Engineer: The site on this cupin domain-containing protein from Eubacteriales mixes greasy side chains with histidines and charged groups. How does a nanobody cover the first kind without stranding the polar ones?

The target sequence is: MNNVPFTLSQVRPIRDAMTVSRPSGLGYGVPVTWFSLGAGTSITPEYYDCTTLYLGGEGNGKFLLGVDGQEVSVKPGEVLYVPPKTLCGTKTDSGMIYTEIILKKENFTMNNIIKAGQPTELKNLISYEEGSIANLDIAHADNMKFVLMAFDEGTGLTPHRAPGNAILTALEGKAIIGYEGKDYELNAGESFRFDKNGLHSVTAQGKFKMSLLLVIE

The starting nanobody is: QVQLQESGGGLVQPGGSLRLSCAASGRTFSDYAMGWFRQAPGKGREFVASINSDGSSTDYTDSVKGRFTISRDNAKNTMYLQMNNLKPEDTATYYCARGGRYSPFWYPEVYSHWGQGTQVTVSS

Backbone model:
Amino acid sequence: MNNVPFTLSQVRPIRDAMTVSRPSGLGYGVPVTWFSLGAGTSITPEYYDCTTLYLGGEGNGKFLLGVDGQEVSVKPGEVLYVPPKTLCGTKTDSGMIYTEIILKKENFTMNNIIKAGQPTELKNLISYEEGSIANLDIAHADNMKFVLMAFDEGTGLTPHRAPGNAILTALEGKAIIGYEGKDYELNAGESFRFDKNGLHSVTAQGKFKMSLLLVIE
Amino acid sequence: QVQLQESGGGLVQPGGSLRLSCAASGRTFSDYAMGWFRQAPGKGREFVASINSDGSSTDYTDSVKGRFTISRDNAKNTMYLQMNNLKPEDTATYYCARGGRYSPFWYPEVYSHWGQGTQVTVSS
């Protein structure tokens, strides 16, 4: 669902006995893929030569890390940082949805507050600042930014054009998203896609936290 | 507490060059990312360029890539914008701004301190 509020379950619903994936289409330099695993399915552990990030979505399941198959759960709103050449698989008894982000650039920077192999709840990493919009970098490279933002009550982003394709995800509270002349309510757990050069605004309704994943071609 | 002062604006013909400077007061310049924004009459502030706290990462809006270069000298508490091959559409008031330590770079609302602006006019 481009340019309207969406959830992962709407774009990649869980299907019985199936393992399916769908590219987000943000940009080829940072593949962002949505995975949906049906109950009782798994993906065999594999590794990449580059860093991957996983964002927890709907459902329950385990990530299997390393040669020992250490099991970790990644809940909605959490991120898992997996270093290069680390085996990573998934399994679920009841079904799960998650996002995979492949960081192909060699010179990206990861905020050290994110520890490899340790699921971390994003909204807890950033605090509101009185009368302003706080921001925290999670990862960046020449072709991507992954940031958190916390909006105090009464703050917002006025209309601007996006410098690349982006996905905004509401982590806490709600906001009004303006996009190309229309307004949309965005609630925690929902996402919104901005196309490059798309005219957008974000107006907090009360206090609001979000993540923003930008890919620059 | 922090004050930002732009300089180096002026009138230039198309194809010409200007170098903008932003002098910052205070002890913490090297802790923060900096950016350049511009505003033409009747328009909102537009992101031009940004640079992280140690100068190792830069970002540019598409219309200035290859023509503009942002840099900083933390020992002098100064940020620069070298503008080459200027075009009439670059005509605007240019503002320097201090943000947090990192992105997002294109939203003026995440920048906490602003200069007064310097006019750049590109016309024949």

Analyst: It reaches in mainly with its CDR3 loop. Every structure and binding effect here is computed, a model's judgment of the interface rather than a measurement. Numbering runs sequentially along each chain, not by an antibody scheme.

Engineer: Each candidate modifies the parent, the best design so far. What about the binder's tyrosine 107 to aspartate? That CDR3 ring lies against the target's Met149, Leu157 and His160 and hydrogen-bonds to its His200.

Analyst: The swap is predicted to be severely damaging, and no reliable complex emerges. A short, charged side chain probably cannot fill this partly greasy pocket.

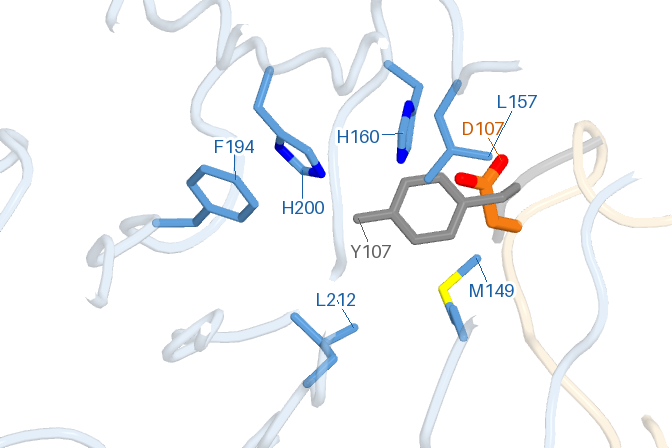
Tyrosine 107 to aspartate near Met149, Leu157, His160 and His200, with the old side chain gray, the new orange and target residues blue. Throughout, dashed lines are the polar contacts of just the one model drawn; the discussion ignores those that don't recur across predictions.

Engineer: And tyrosine 102 to serine, proline 108 to tyrosine and glutamate 109 to glutamine? In CDR3, Tyr102 touches the target's Asp137 and His140, Pro108 its His160, and Glu109 its Leu157 and Thr158.

Analyst: This is expected to be a weaker binder. Ser102 gains hydrogen bonds along the target's Asn135 to Asp137, but Tyr108 only grazes Thr158, and Gln109 loses glutamate's bond to the Thr158 backbone. The losses may outweigh the gains.

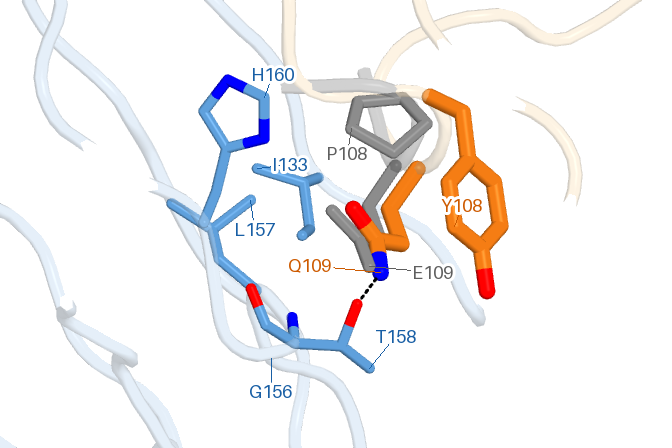
Glutamate 109 to glutamine and proline 108 to tyrosine, beside the target's Leu157, Thr158 and His160.

Engineer: What of phenylalanine 105 to leucine, tyrosine 107 to isoleucine and proline 108 to leucine? CDR3's Phe105 rests on the target's Lys145, Pro163, Leu214 and Ile216; the other two sit as before.

Analyst: Together they are predicted to be advantageous, making this the parent. Leu105 has no lasting contact, Leu108 brushes Thr158, and Ile107 keeps the pocket except for His200. The binder shifts, its Ser103 and Asp62 bonding to the target's Asn135 and Asn197. These contacts don't clearly explain the gain.

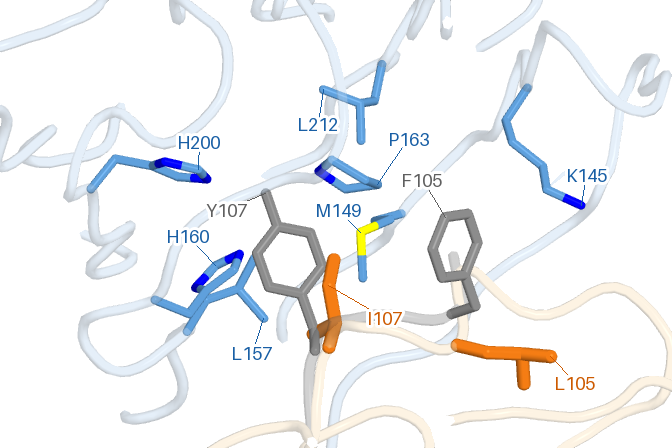
Tyrosine 107 to isoleucine and phenylalanine 105 to leucine, with the target's Met149, Leu157 and Pro163.

Engineer: Suppose we take tyrosine 102 to arginine, proline 104 to aspartate and leucine 108 to glutamine? They meet the target's Asp137 and His140, Asn135 and Val147, and, faintly, Thr158, respectively.

Analyst: Expect a much weaker binder, with no dependable pose. Putting charges where rings packed may be costly, but no swap is isolated.

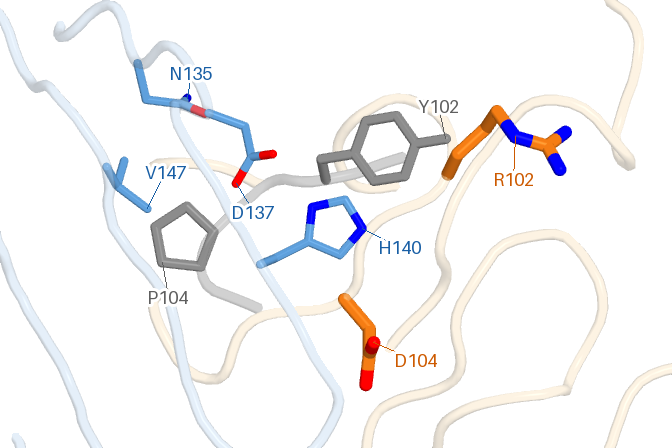
Tyrosine 102 to arginine and proline 104 to aspartate, overlaid on the parent's pose near the target's Asn135, Asp137 and Val147.

Engineer: How about serine 57 to tyrosine, tryptophan 106 to phenylalanine and isoleucine 107 to tyrosine? Ser57, in CDR2, has no stable partner. CDR3's Trp106 covers the target's Lys145, Ala162, Pro163, Leu212 and Leu214, and Ile107 its Met149, Leu157 and His160.

Analyst: A stronger binder is expected, and all three carry forward. In a shifted pose, Tyr57 meets the target's His140 and hydrogen-bonds to Lys145, Phe106 retains Lys145, Pro163 and Leu214, and Tyr107 recovers the His200 bond. The binder's Asp59 also regains a salt bridge to Lys145. The added polar pairings plausibly help.

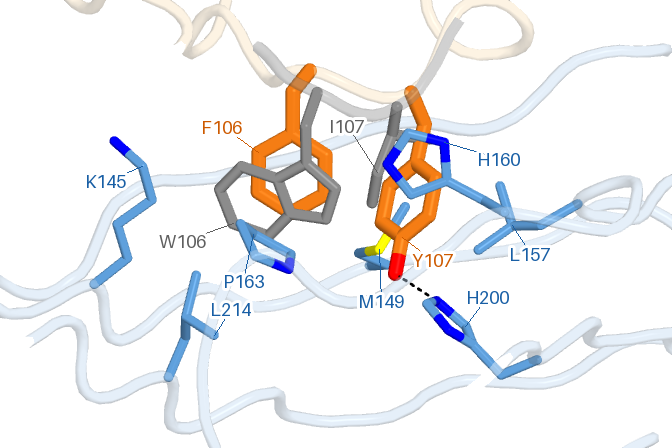
Tryptophan 106 to phenylalanine and isoleucine 107 to tyrosine, among the target's Met149, Pro163, His200 and Leu214.

Engineer: Then tyrosine 102 to asparagine, tyrosine 107 to tryptophan and glutamate 109 to tyrosine? Tyr102 now lies on the target's Ile126 and Ala134 to Leu136, Tyr107 bonds to its His200, and Glu109 to its Thr158.

Analyst: The set is predicted to be very damaging, leaving no trustworthy pose. Lost packing or added bulk could be responsible.

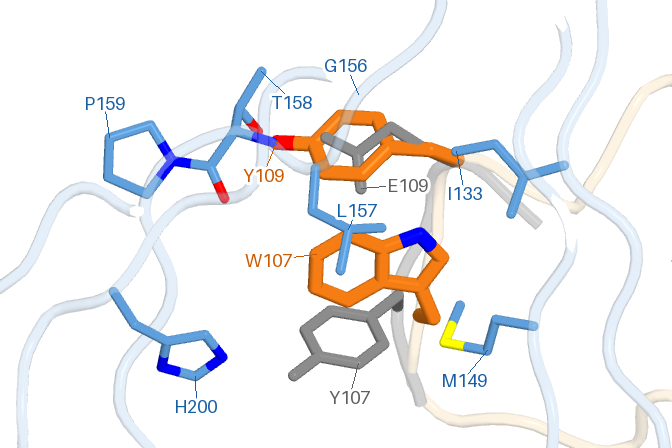
Tyrosine 107 to tryptophan and glutamate 109 to tyrosine, overlaid on the parent's pose near the target's Leu157, Thr158 and His200.

Engineer: What about tyrosine 57 to arginine, tyrosine 102 to phenylalanine and leucine 105 to isoleucine? Tyr57 engages the target's His140 and Lys145, Tyr102 the patch around Ile126, and Leu105 now Asn135 and Met149.

Analyst: That is expected to be a far weaker binder. Arg57 forms a salt bridge with the target's Asp137 but approaches the positive Lys145. Phe102 loses steady contact, and Ile105 moves to Lys145 and Val147. Repulsion and lost packing may both contribute.

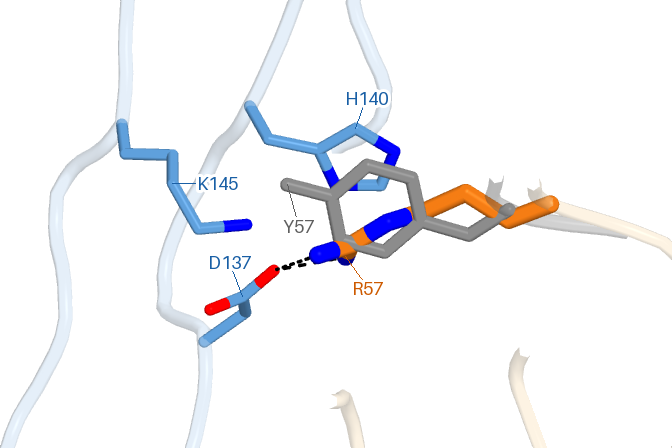
Tyrosine 57 to arginine, by the target's Asp137, His140 and Lys145.

Engineer: And tyrosine 102 to leucine alone, where the ring covers the target's Ile126, Ala134, Asn135 and Leu136?

Analyst: By itself it is predicted to be highly damaging. Leu102 finds no consistent partner, and the binder's Phe106 leaves the target's Lys145. Greasiness seems insufficient; tyrosine's reach and polar tip may both matter.

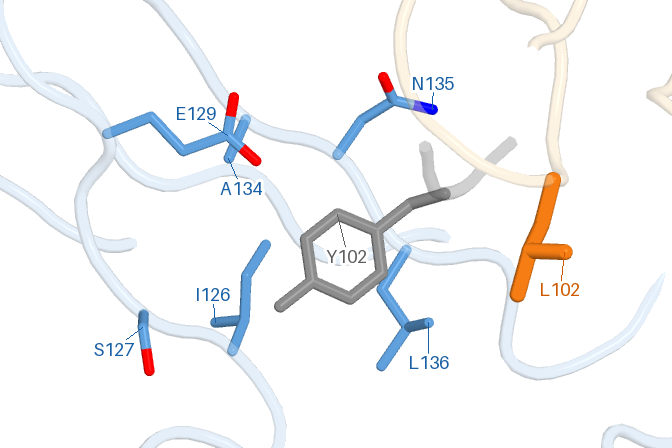
Tyrosine 102 to leucine, near the target's Ile126, Ala134 and Leu136.

Engineer: Consider tyrosine 57 to glutamate, proline 104 to alanine and valine 110 to isoleucine. Tyr57 holds the target's His140 and Lys145, Pro104 skims its Asn135, and CDR3's Val110 touches its Ile133.

Analyst: A much weaker binder is expected. Glu57 pairs with Lys145 but sits near the negative Asp137, while Ala104 and Ile110 change little. Either charge at position 57 apparently meets a repelling neighbor, though neither is tested alone.

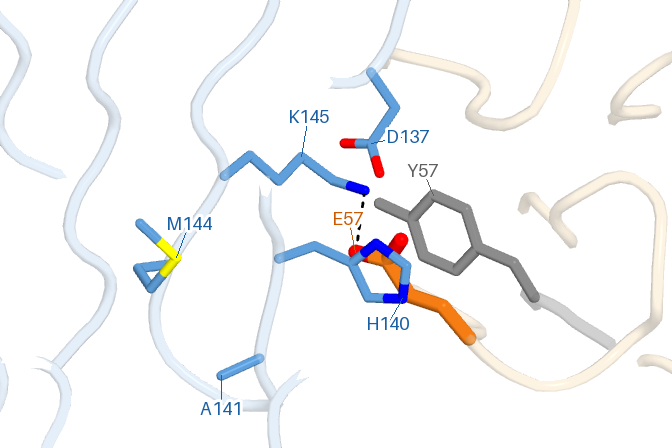
Tyrosine 57 to glutamate, with the target's Asp137, His140 and Lys145.

Engineer: What follows from proline 104 to isoleucine, leucine 105 to glycine and valine 110 to alanine? The originals touch the target's Asn135 lightly, Asn135 and Met149, and Ile133, respectively.

Analyst: They are predicted to be strongly damaging. Ile104 gains a backbone bond to Asn135 and contact with Asp137, but Gly105 and Ala110 scarcely reach the target, and the pose moves. Trimming side chains likely sacrifices packing, and glycine may loosen the loop.

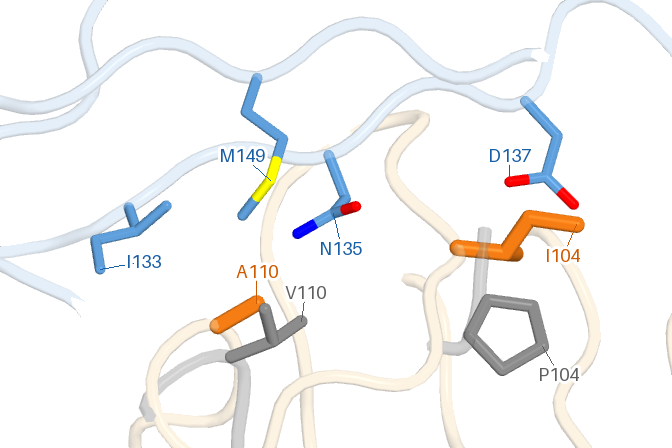
Valine 110 to alanine and proline 104 to isoleucine, near the target's Ile133, Asn135 and Asp137.

Engineer: And tyrosine 57 to tryptophan, serine 103 to aspartate and leucine 105 to aspartate? Ser103 hydrogen-bonds to the target's Asn135 and Asp137 backbone; Tyr57 still meets its His140 and Lys145, and Leu105 its Asn135 and Met149.

Analyst: This candidate is expected to be a far weaker binder and has no convincing placement. Acids beside the target's Asp137 and Met149 would plausibly be unwelcome.

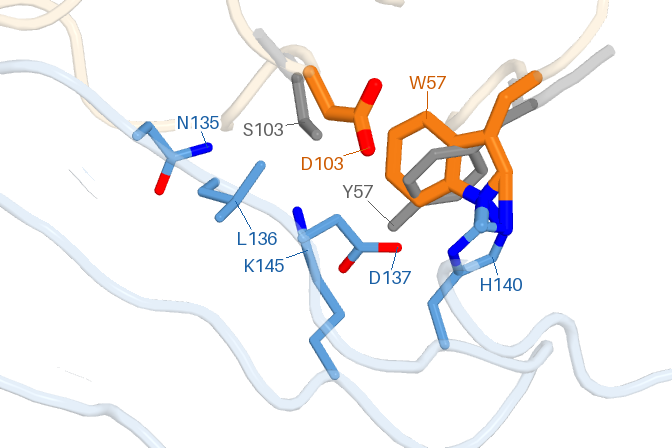
Tyrosine 57 to tryptophan and serine 103 to aspartate, around the target's Asn135, Asp137 and His140.

Engineer: What does glutamate 109 to tyrosine do alone? Glu109 leans on the target's Leu157 and hydrogen-bonds to Thr158, including its backbone.

Analyst: It is predicted to be severely damaging, and the model cannot settle on a complex. A bulky ring probably cannot mimic the carboxylate's bonds. This swap could account for the earlier three-swap loss involving Tyr109.

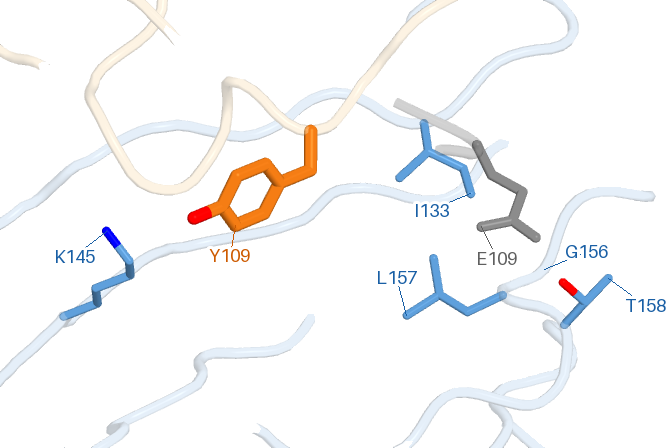
Glutamate 109 to tyrosine, overlaid on the parent's pose beside the target's Leu157 and Thr158.

Engineer: How about serine 103 to phenylalanine, tyrosine 107 to asparagine and glutamate 109 to phenylalanine? They currently bond to the target's Asn135 and Asp137, His200, and Thr158, respectively.

Analyst: The expectation is a much weaker binder, without a credible pose. Phenylalanine offers no side-chain hydrogen bonds, and asparagine likely underfills the pocket.

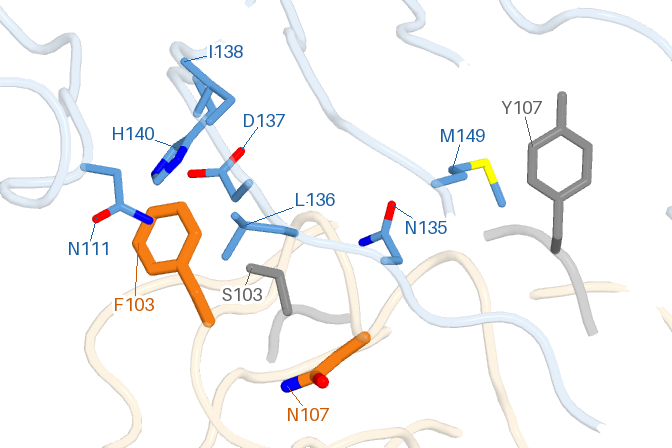
Serine 103 to phenylalanine and tyrosine 107 to asparagine, overlaid on the parent's pose near the target's Asn135, Asp137 and Met149.

Engineer: And leucine 105 to phenylalanine alone, where leucine touches the target's Asn135 and Met149?

Analyst: That is predicted to be advantageous, giving a new parent. Phe105 keeps both contacts and adds the target's Lys145, Val147 and Leu212, so the broader ring probably fills the space better. The binder's Arg101 and Tyr102 also gain hydrogen bonds to the target's Glu129 and Ser127.

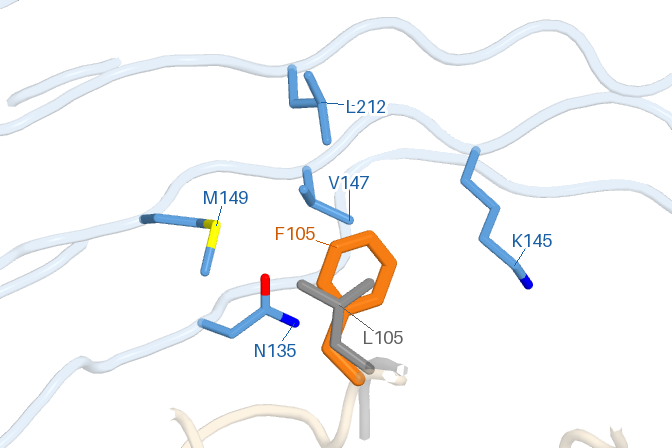
Leucine 105 to phenylalanine, among the target's Asn135, Val147, Met149 and Leu212.

Engineer: What about tyrosine 57 to serine, serine 103 to threonine and tyrosine 107 to tryptophan? Tyr57 spans the target's Asp137, His140 and Lys145, Ser103 follows its Asn135 to Asp137, and Tyr107 fills the pocket by His200.

Analyst: The combination is predicted to be very damaging. Ser57 and Trp107 preserve most contacts, but the pose shifts, Thr103 trades its hydrogen bonds for contact with the target's Val147, and Tyr102 leaves Ile126 and Ser127. Losing that network is a plausible cause.

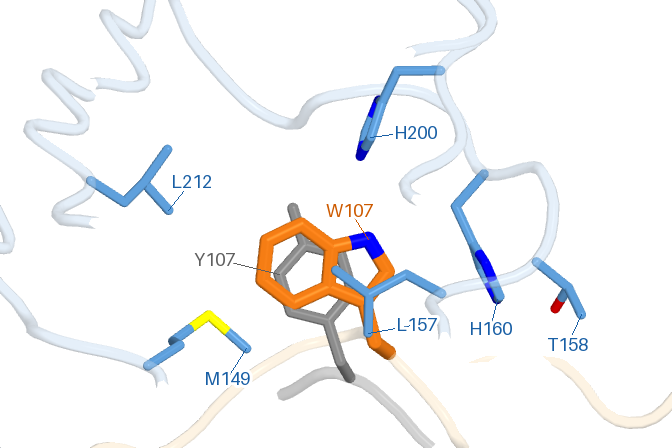
Tyrosine 107 to tryptophan, with the target's Met149, His160, His200 and Leu212.

Engineer: Which design leads overall?

Analyst: The parent with Phe105 restored, expected to be a far stronger binder than the start, with a confidently modelled interface. Its net swaps are serine 57 to tyrosine, tryptophan 106 to phenylalanine and proline 108 to leucine.

Its sequence is: QVQLQESGGGLVQPGGSLRLSCAASGRTFSDYAMGWFRQAPGKGREFVASINSDGSYTDYTDSVKGRFTISRDNAKNTMYLQMNNLKPEDTATYYCARGGRYSPFFYLEVYSHWGQGTQVTVSS

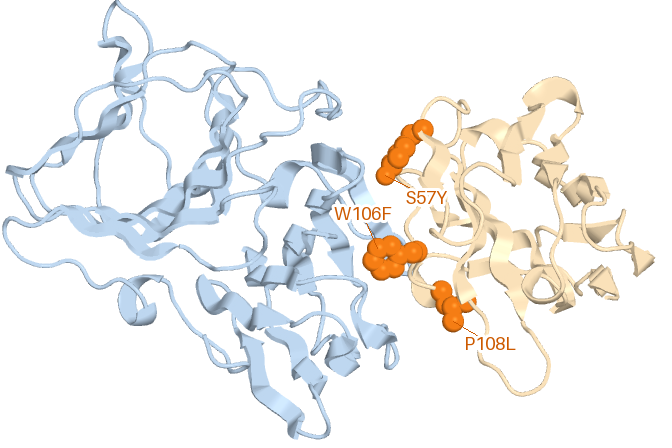
The final complex, target pale blue and binder pale orange, with side chains that differ from the start as orange spheres.

Engineer: So what does this target want?

Analyst: The predictions favor aromatic rings on the greasy surfaces, with polar anchors alongside. Single swaps support the binder's Tyr102 by the target's Ile126, Phe105 over Val147 and Met149, Tyr107 in the His200 pocket, and Glu109 bonded to Thr158. Isoleucine at 107 appears in one improved design, so packing there may matter more than the hydroxyl.

Combined swaps suggest a small Ser103 along the target's Asn135 to Asp137, Phe106 against Pro163, and a neutral Tyr57 between Asp137 and Lys145, with the binder's Asp59 pairing with that lysine. The predictions discourage leucine at 102, short polar side chains at 107 and rings at 109, and, less certainly, charges at 57 or bulk at 103.